# Design review: a minibinder for the Rosistilla phage head-tail joining protein

The binder covers a patch of β-strands and bordering loops on the phage head-tail joining protein from Rosistilla. This surface mixes aromatic and aliphatic side chains with serines, acidic residues and exposed backbone.

Target sequence: MKSKRRIGRLRHRVTIKRRSIEYDEVGQVTETYTDVKTVAAAIDTYGGKNLAQQGVADASLIVTIRHLAGLTPYDLLACRGETLYIGAIIDPDPDHPRRWLEVYCSKEPFENVED

Starting binder, 80 residues: QQRREQRQFNRFIRPVQFIQRMMKRARKSGGDDEEAREALQIALQIAEQALDQIKNRPDYRELYELLQELREELREELAQ

The two are predicted to dock like this:
């Protein structure tokens, strides 16, 4: 195993949580999140490295995982007791598609937009 | 009712929101052109992949037009 790039690149564990909407007996909407899968991940900061180092709440993160089907921006990622909100999901390598996903996340939730 | 459900569960608005946050951050980063350009390049990549995902979805025509406008704005900022 080569030591120039440490193999610990995927050394975080991230849990995918899927949103489910249910109606209770009085017709009120209830949202629940169910753990779907826990995967190995790399976590990097981007677009504001000094802000992430200072722990600013709007830091942007890239969560890199092996490709998996079914991930959507409605899902949440959980890592180390923190919730990460998915903004975008990118297949980063056009020469080797469906090998990796880069999941661009924020520590701040996104609001749904009604026109 | 279907239009309301699509708006309530519009899964492709999140990339637009994220792109707009990245553009705002790039404009406010102020002191590091490399950091701002990295953010804009990421935003452009996201816009292009989102456009590809919805190009055959007539239900998202308004979103498609918005993403095209964002893509052009991003290309112009990166060219300057």
């Amino acid at each position: 195993m080569k030591s120039k790039r440490r193999i610990g690149r995927l050394r975080h564990r991230v849990t995918i949580k899927r949103r489910s909407i249910e109606y209770d007996e009085v017709g009120q909407v209830t949202e629940t999140y169910t753990d779907v899968k826990t995967v190995a991940a790399a976590i990097d900061t981007y677009g504001g490295k000094n802000l992430a180092q200072q722990g600013v709440a709007d830091a942007s993160l890239i969560v890199t995982i092996r490709h998996l089907a079914g991930l959507t921006p409605y899902d949440l990622l959980a890592c180390r007791g923190e919730t990460l909100y998915i903004g975008a999901i990118i297949d980063p390598d056009p020469d080797h598609p469906r090998r990796w996903l880069e999941v661009y996340c924020s520590k701040e939730p996104f609001e749904n937009v009604e026109d | 009712q279907q239009r309301r459900e699509q708006r309530q569960f519009n899964r492709f608005i999140r990339p637009v929101q994220f792109i707009q946050r990245m553009m705002k951050r790039a404009r406010k980063s102020g002191g590091d052109d490399e950091e701002a350009r990295e953010a804009l390049q990421i935003a452009l990549q996201i816009a292009e992949q989102a456009l590809d995902q919805i190009k055959n979805r007539p239900d998202y025509r308004e979103l498609y037009e918005l993403l095209q406008e964002l893509r052009e704005e991003l290309r112009e900022e990166l060219a300057q």

At the start, binder helix 1 lies across target P73, Y74, G87, Y104 and F110, while helix 2 runs from target G47 and Y46 to A88, I90 and D91. All structures and outcomes here are computed, so each verdict describes the quality of a predicted interface and rests on no experiment. Each trial edits the running best, initially the starting design, and is compared with it.

## Trial 1: R25K

Binder R25, on helix 1, hydrogen-bonds to target S60 and the D58 backbone. The edit is predicted to be tolerated, with no gain, and is not kept. Lysine makes the same bonds, suggesting that either long, basic donor serves here.

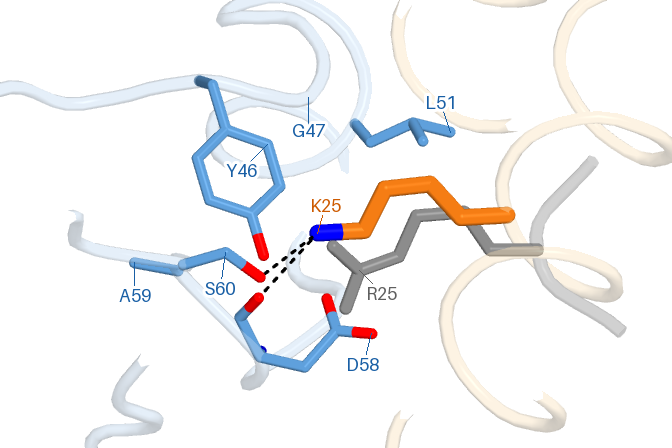
R25K near target D58 and S60, with the old side chain gray, the new one orange and target residues blue. Here and below, any dashes link polar atoms that lie close in one sampled model; the description keeps to bonds found in a majority of the models.

## Trial 2: R7N+R14L+Q17H+Q49F

On helix 1, R7 grazes target D115, R14 holds P73 and F110, and Q17 meets F110 and E111. On helix 2, Q49 contacts target I90 and D91. The combination is predicted to be damaging and is dropped. No reliable pose emerges, so the loss of hydrogen bonds to the target backbone is only a possible cause.

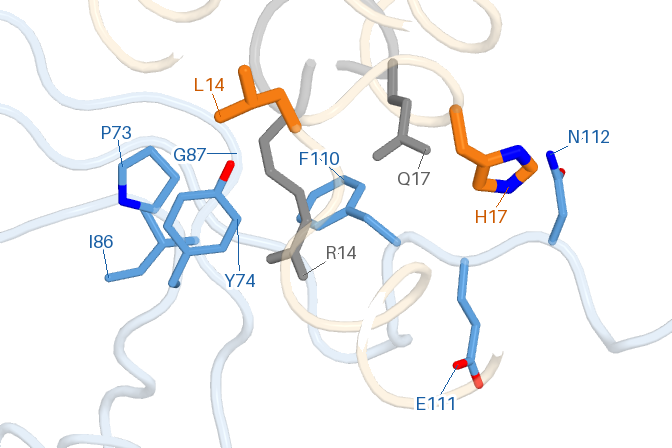
R14L and Q17H beside target P73, F110 and E111.

## Trial 3: R11E

Binder R11, on helix 1, rests against target Y74 and shares a backbone hydrogen bond with it. Reversing the charge is predicted to be tolerated, and the running best stands. The glutamate only brushes target P73 and Y74, but binder R14 now lies against Y74, which may compensate.

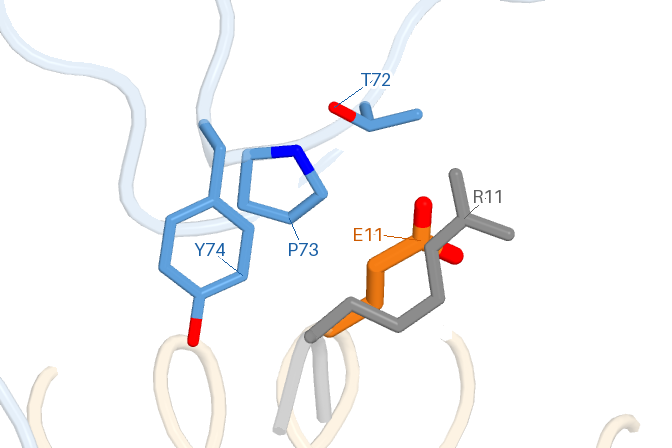
R11E beside target T72, P73 and Y74.

## Trial 4: F18H+R21K

On helix 1, F18 nestles among target Y46, G87, Y104 and F110, while R21 bonds to S106 and the P109 backbone and leans on F110. The pair is predicted to be damaging and is discarded. The binder cannot be placed with confidence. A polar histidine may suit this hydrophobic patch poorly, though the lysine could also contribute.

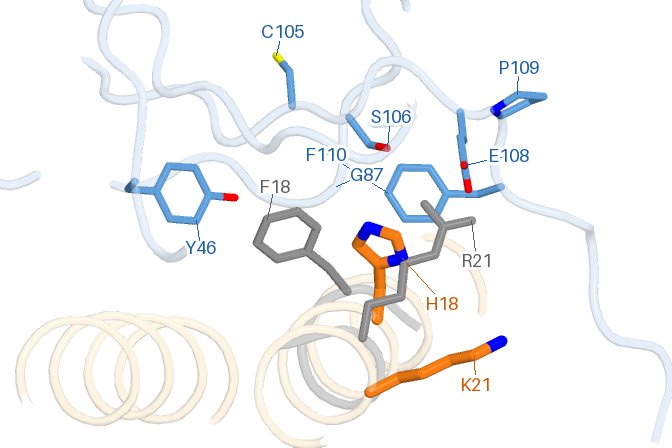
F18H and R21K laid onto the earlier design's pose, near target Y46, G87, S106 and F110.

## Trial 5: N10D+F12S+R21Y+M22Q

All four positions lie on helix 1. N10 skims target Y74, F12 has no lasting contact, R21 engages target S106, P109 and F110, and M22 lies on target Y46. Together the edits are predicted to be damaging, and none is kept. With the pose uncertain, contacts cannot explain the result.

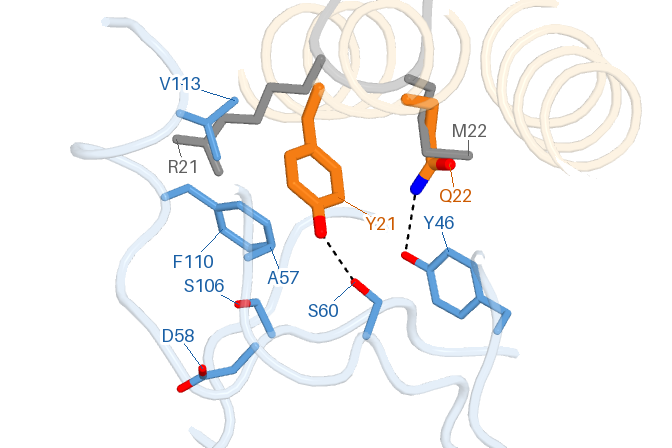
R21Y and M22Q near target Y46, S106 and F110.

## Trial 6: Q8L+R14K+I46L+Q49R

Binder Q8 grazes target Y74, and R14 holds P73 and F110. On helix 2, I46 covers target A88 and I90, and Q49 meets I90 and D91. This set is predicted to be damaging and is dropped. It yields no dependable pose; altering contacts on both helices may add up, even through conservative swaps.

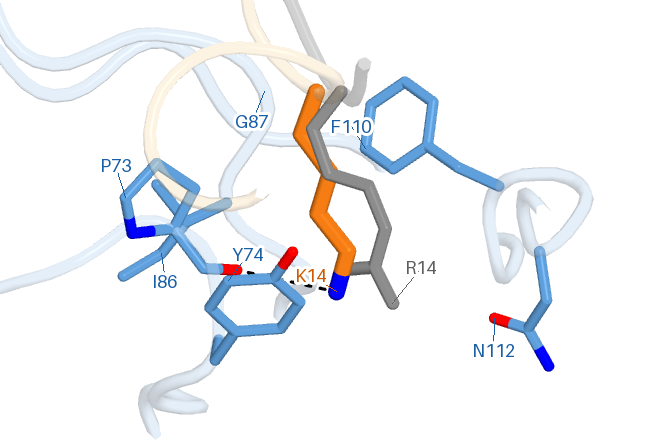
R14K among target P73, Y74 and F110.

## Trial 7: E35D

Binder E35, on helix 2, sits against target G47. Shortening it is predicted to be tolerated, leaving the running best unchanged. Aspartate touches target G47 and G48, while binder Q45 loses target I90. The glycine loop seems to accept either acid.

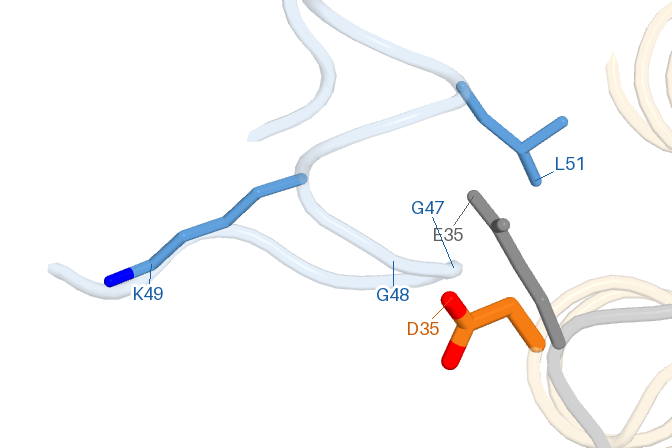
E35D beside target G47 and G48.

## Trial 8: R14I

Binder R14 hydrogen-bonds to the target P73 backbone and lies against P73 and F110. Isoleucine is predicted to be tolerated but is not adopted. It contacts target P73, Y74, G87 and F110, so broader nonpolar packing may offset the missing bond. Elsewhere, binder Q17 gains packing with target E111, and binder Q49 loses its bond to target D91.

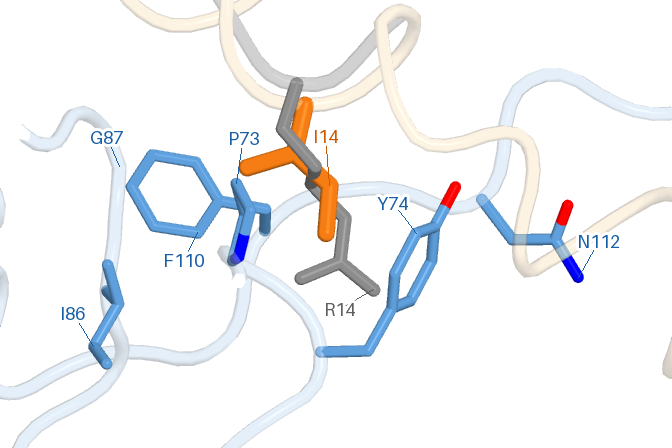
R14I among target P73, Y74, G87 and F110.

## Trial 9: P15D

Binder P15, on helix 1, makes only glancing contact with target G87. This single edit is predicted to be severely damaging, and proline stays. No trustworthy pose remains. Aspartate may bring an unpaired charge against the target strand, or removing proline may change the shape of the helix.

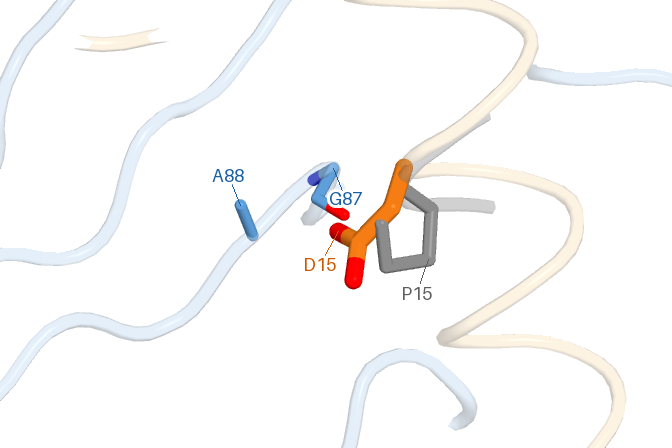
P15D laid onto the earlier design's pose, beside target G87 and A88.

## Trial 10: E35S+Q49Y

On helix 2, E35 touches target G47, while Q49 rests on target I90 and bonds to the D91 backbone. The pair is predicted to be advantageous and becomes the running best.

Serine hydrogen-bonds to the target G47 backbone. Tyrosine keeps the glutamine's contacts and adds packing against D91. Binder R21 also gains target E108, while binder Q45 loses I90. A short hydroxyl plausibly suits exposed backbone, and a ring covers more strand, but neither edit can be credited alone.

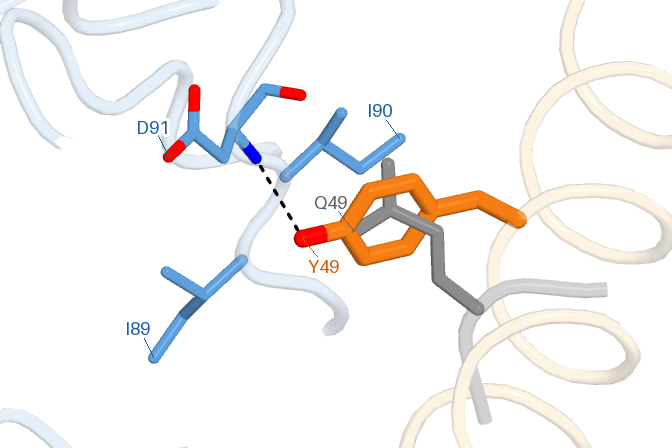
Q49Y against target I89, I90 and D91.

## Trial 11: F18L+R21T+S35P+I46Y

Binder F18 sits in the target's aromatic patch, and R21 reaches target S106 and E108 to F110. Binder S35 bonds to target G47, and I46 covers target A88, I90 and Y104. The variant is predicted to be severely damaging and is discarded. Its placement is unresolved; shrinking helix 1 contacts while enlarging one on helix 2 may spoil the fit.

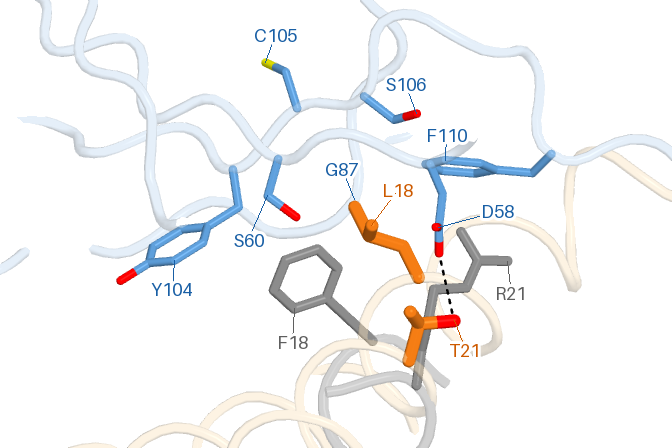
F18L and R21T near target G87, Y104, S106 and F110.

## Trial 12: A39V

Binder A39, on helix 2, has no consistent target contact. Valine is predicted to be advantageous and is carried forward. It reaches target G47, probably filling a gap that alanine leaves. The gain comes although binder F18 loses target Y46 and binder R25 loses a salt bridge to target D58.

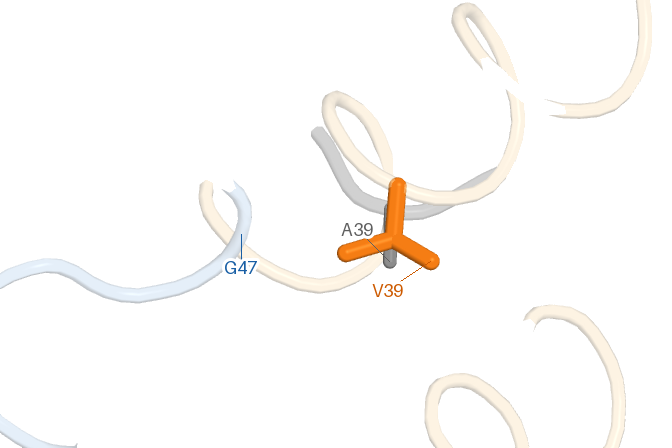
A39V beside target G47.

## Trial 13: R21Y+E34R

Binder R21 bonds to target S106 and the E108 and P109 backbone, and leans on F110. E34, on helix 2, has no regular partner. These edits are predicted to be tolerated, and the running best is retained.

Tyrosine bonds to target S106 and E108 and lies against E108 and F110, while binder R34 stays free. Binder R14 gains a salt bridge to target E111, but binder Q17 loses its bond there and binder I46 loses target I90. Gains and losses may cancel.

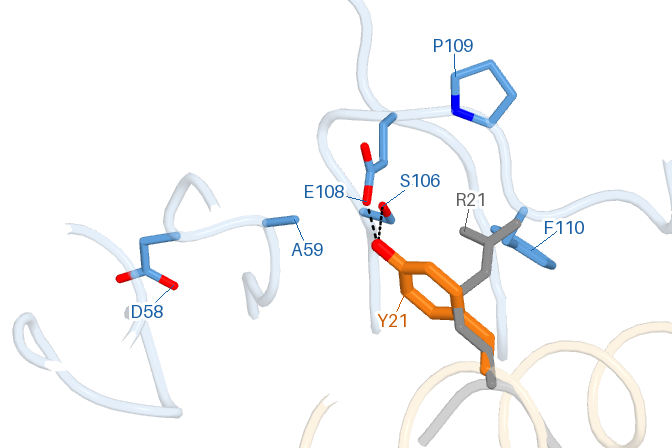
R21Y among target S106, E108 and F110.

## Trial 14: V39F+Y49H

Binder V39 touches target G47, and Y49 covers target I90 and D91. Changing both is predicted to be damaging, so neither edit is kept. Phenylalanine extends to target L51, histidine keeps the D91 backbone bond but not the D91 packing, and binder M22 loses target Y46. Either crowding by the phenylalanine or the histidine's smaller ring could be responsible.

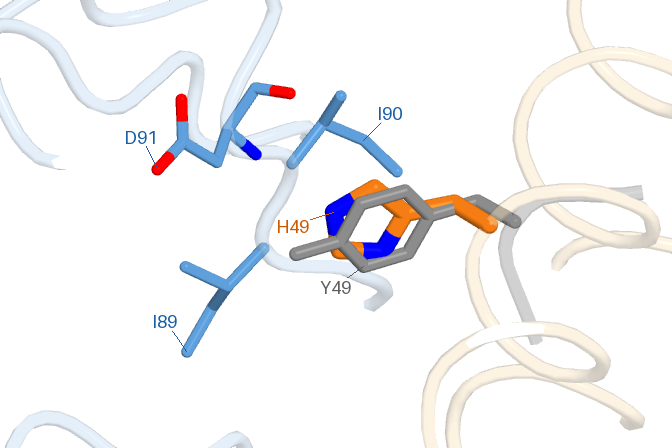
Y49H against target I89, I90 and D91.

## Trial 15: Q6K+R21M+S35D+I46V

Binder Q6 skims target V113 and D115, and R21 bonds to target S106, E108 and P109. Binder S35 now only brushes target G47 and G48, while I46 covers A88, I90 and Y104. The set is predicted to be damaging and is dropped.

Aspartate gains a bond to the target N50 backbone, but methionine scarcely reaches F110, valine misses Y104, and binder Y49 loses its D91 bond. These losses probably outweigh the new contacts.

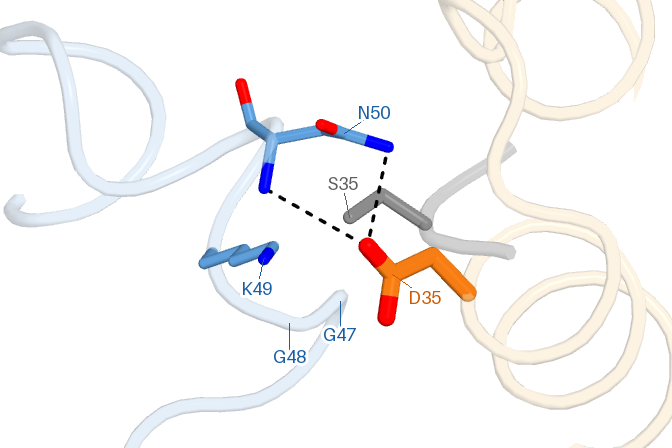
S35D beside target G47, G48 and N50.

## Trial 16: R3E+R14I+R21L+I46V

Binder R3 grazes target Y23, and R14 spans target P73, Y74, G87 and F110. Binder R21 bonds around target S106, and I46 covers A88, I90 and Y104. Predicted to be damaging, this variant is set aside.

The binder shifts on the target. Isoleucine misses F110, leucine touches F110 without hydrogen bonds, and valine retains only A88. As in trial 15, lost polar anchoring and thinner helix 2 packing are plausible causes that cannot be separated.

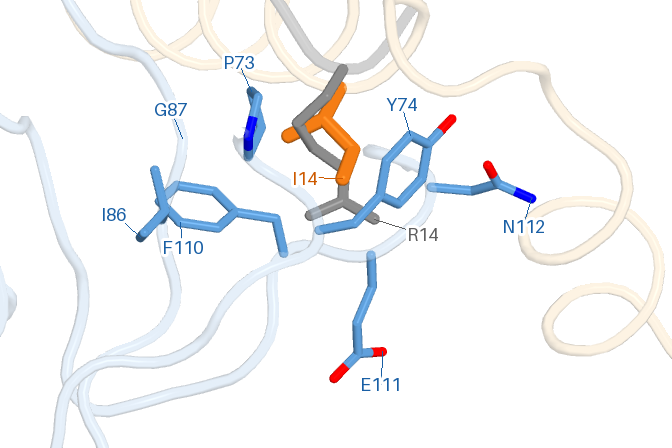
R14I near target P73, Y74, G87 and F110.

## Trial 17: R21K+R25F+I46L+Y49A

Binder R21 and R25 bond around target S106 and S60 respectively, while binder I46 and Y49 cover target A88, I90, D91 and Y104. Replacing all four is predicted to be severely damaging, and the running best stands. No pose is convincing. Losing the tyrosine ring and the arginine bonds may loosen both helices at once.

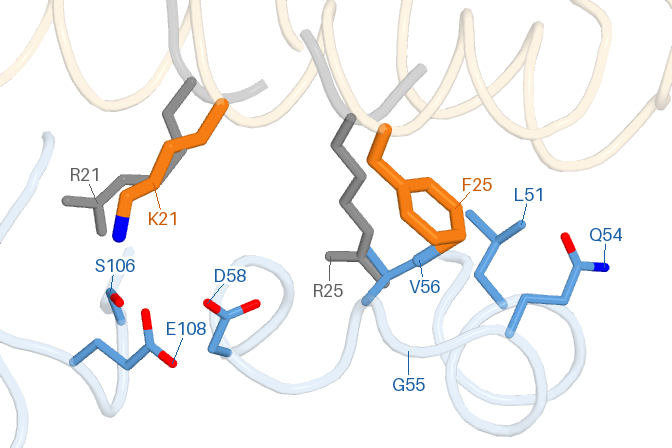
R25F and R21K near target G55, D58, S106 and E108.

## Trial 18: R11E+R14N+F18W+M22F

Along helix 1, R11 brushes target P73 and Y74, R14 spans those residues plus G87 and F110, F18 meets G87, Y104 and F110, and M22 touches target Y46. The result is predicted to be severely damaging and is discarded. The binder finds no clear placement. Since R11E alone is tolerated in the starting design, the larger rings or the short asparagine seem likelier causes.

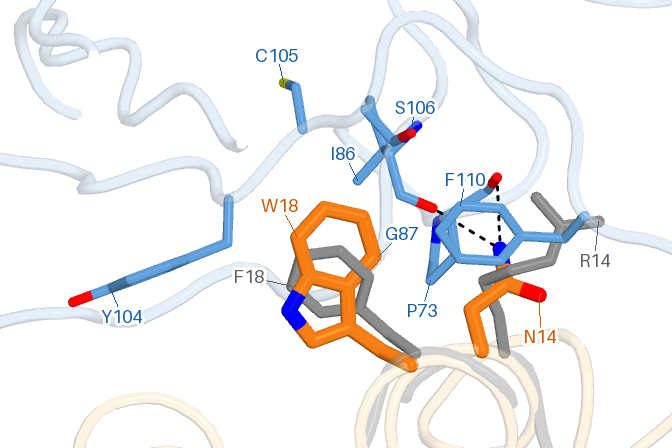
F18W and R14N near target P73, G87, Y104 and F110.

## Trial 19: R21Y+E34R+Q45R+L63I

Binder R21 bonds to target S106, E108 and P109, and Q45, on helix 2, lightly touches target I90, E102 and Y104. Neither E34 nor L63, on helix 3, holds a target contact. The combination is predicted to be advantageous and becomes the running best.

Tyrosine repeats its trial 13 contacts and adds target V113, while binder R45 forms a salt bridge with target E102. Binder R34 and I63 stay off the interface. Because R21Y+E34R alone changes little, the gain appears to need Q45R, L63I or both. The salt bridge is the likelier explanation, though no variant isolates it.

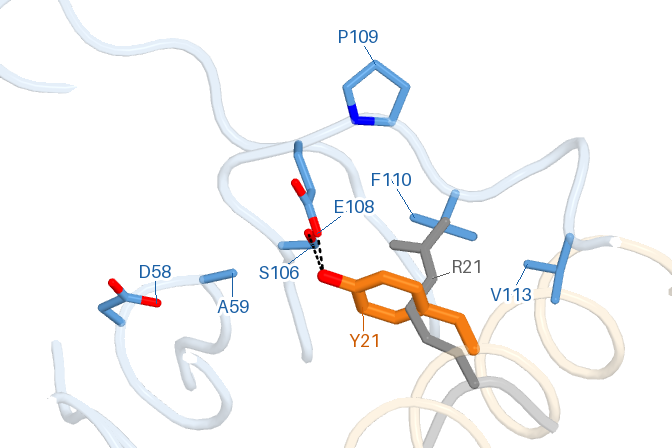
R21Y among target S106, E108, F110 and V113.

## The best design

The overall best comes from trial 19 and carries R21Y+E34R+E35S+A39V+Q45R+Q49Y+L63I. Its interface is confidently modelled and is predicted to be far better than the starting one.

Final sequence: QQRREQRQFNRFIRPVQFIQYMMKRARKSGGDDRSAREVLQIALRIAEYALDQIKNRPDYREIYELLQELREELREELAQ

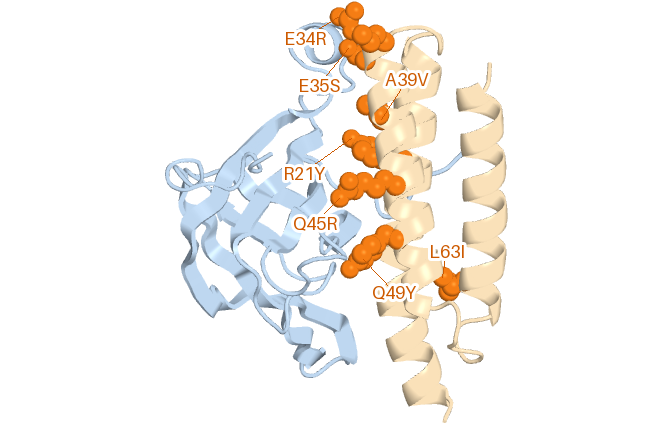
The whole final complex, with the target pale blue, the binder pale orange and side chains that differ from the start as orange spheres.

## What this target wants from a binder

The predictions favor a closely fitted hydrophobic centre ringed by hydrogen bonds and salt bridges. Binder F18 lies against target G87, Y104, C105 and F110. Binder M22, V39 and I42 gather around target Y46, and binder I46 covers target A88 and Y104. Valine is favored over alanine at position 39. Every variant that changes binder F18, M22 or I46 fares worse, though always alongside other edits.

On helix 1, position 21 appears to need both bulk against target F110 and a hydrogen bond to S106, which arginine and tyrosine each supply. Position 14 accepts arginine or isoleucine against target P73, with the final arginine also pairing with target E111. Position 25 accepts arginine or lysine.

On helix 2, the favored design offers S35 and E38 to the target G47 backbone, a positive R45 to target E102, and Y49 to target I90 and the D91 backbone.

The clearest predicted liability is aspartate in place of binder P15, despite that proline's slight contact. On the weaker evidence of combined edits, the predictions also disfavor nonpolar side chains at binder position 21, a shorter one at 46, a bulky ring at 39 and smaller replacements for Y49.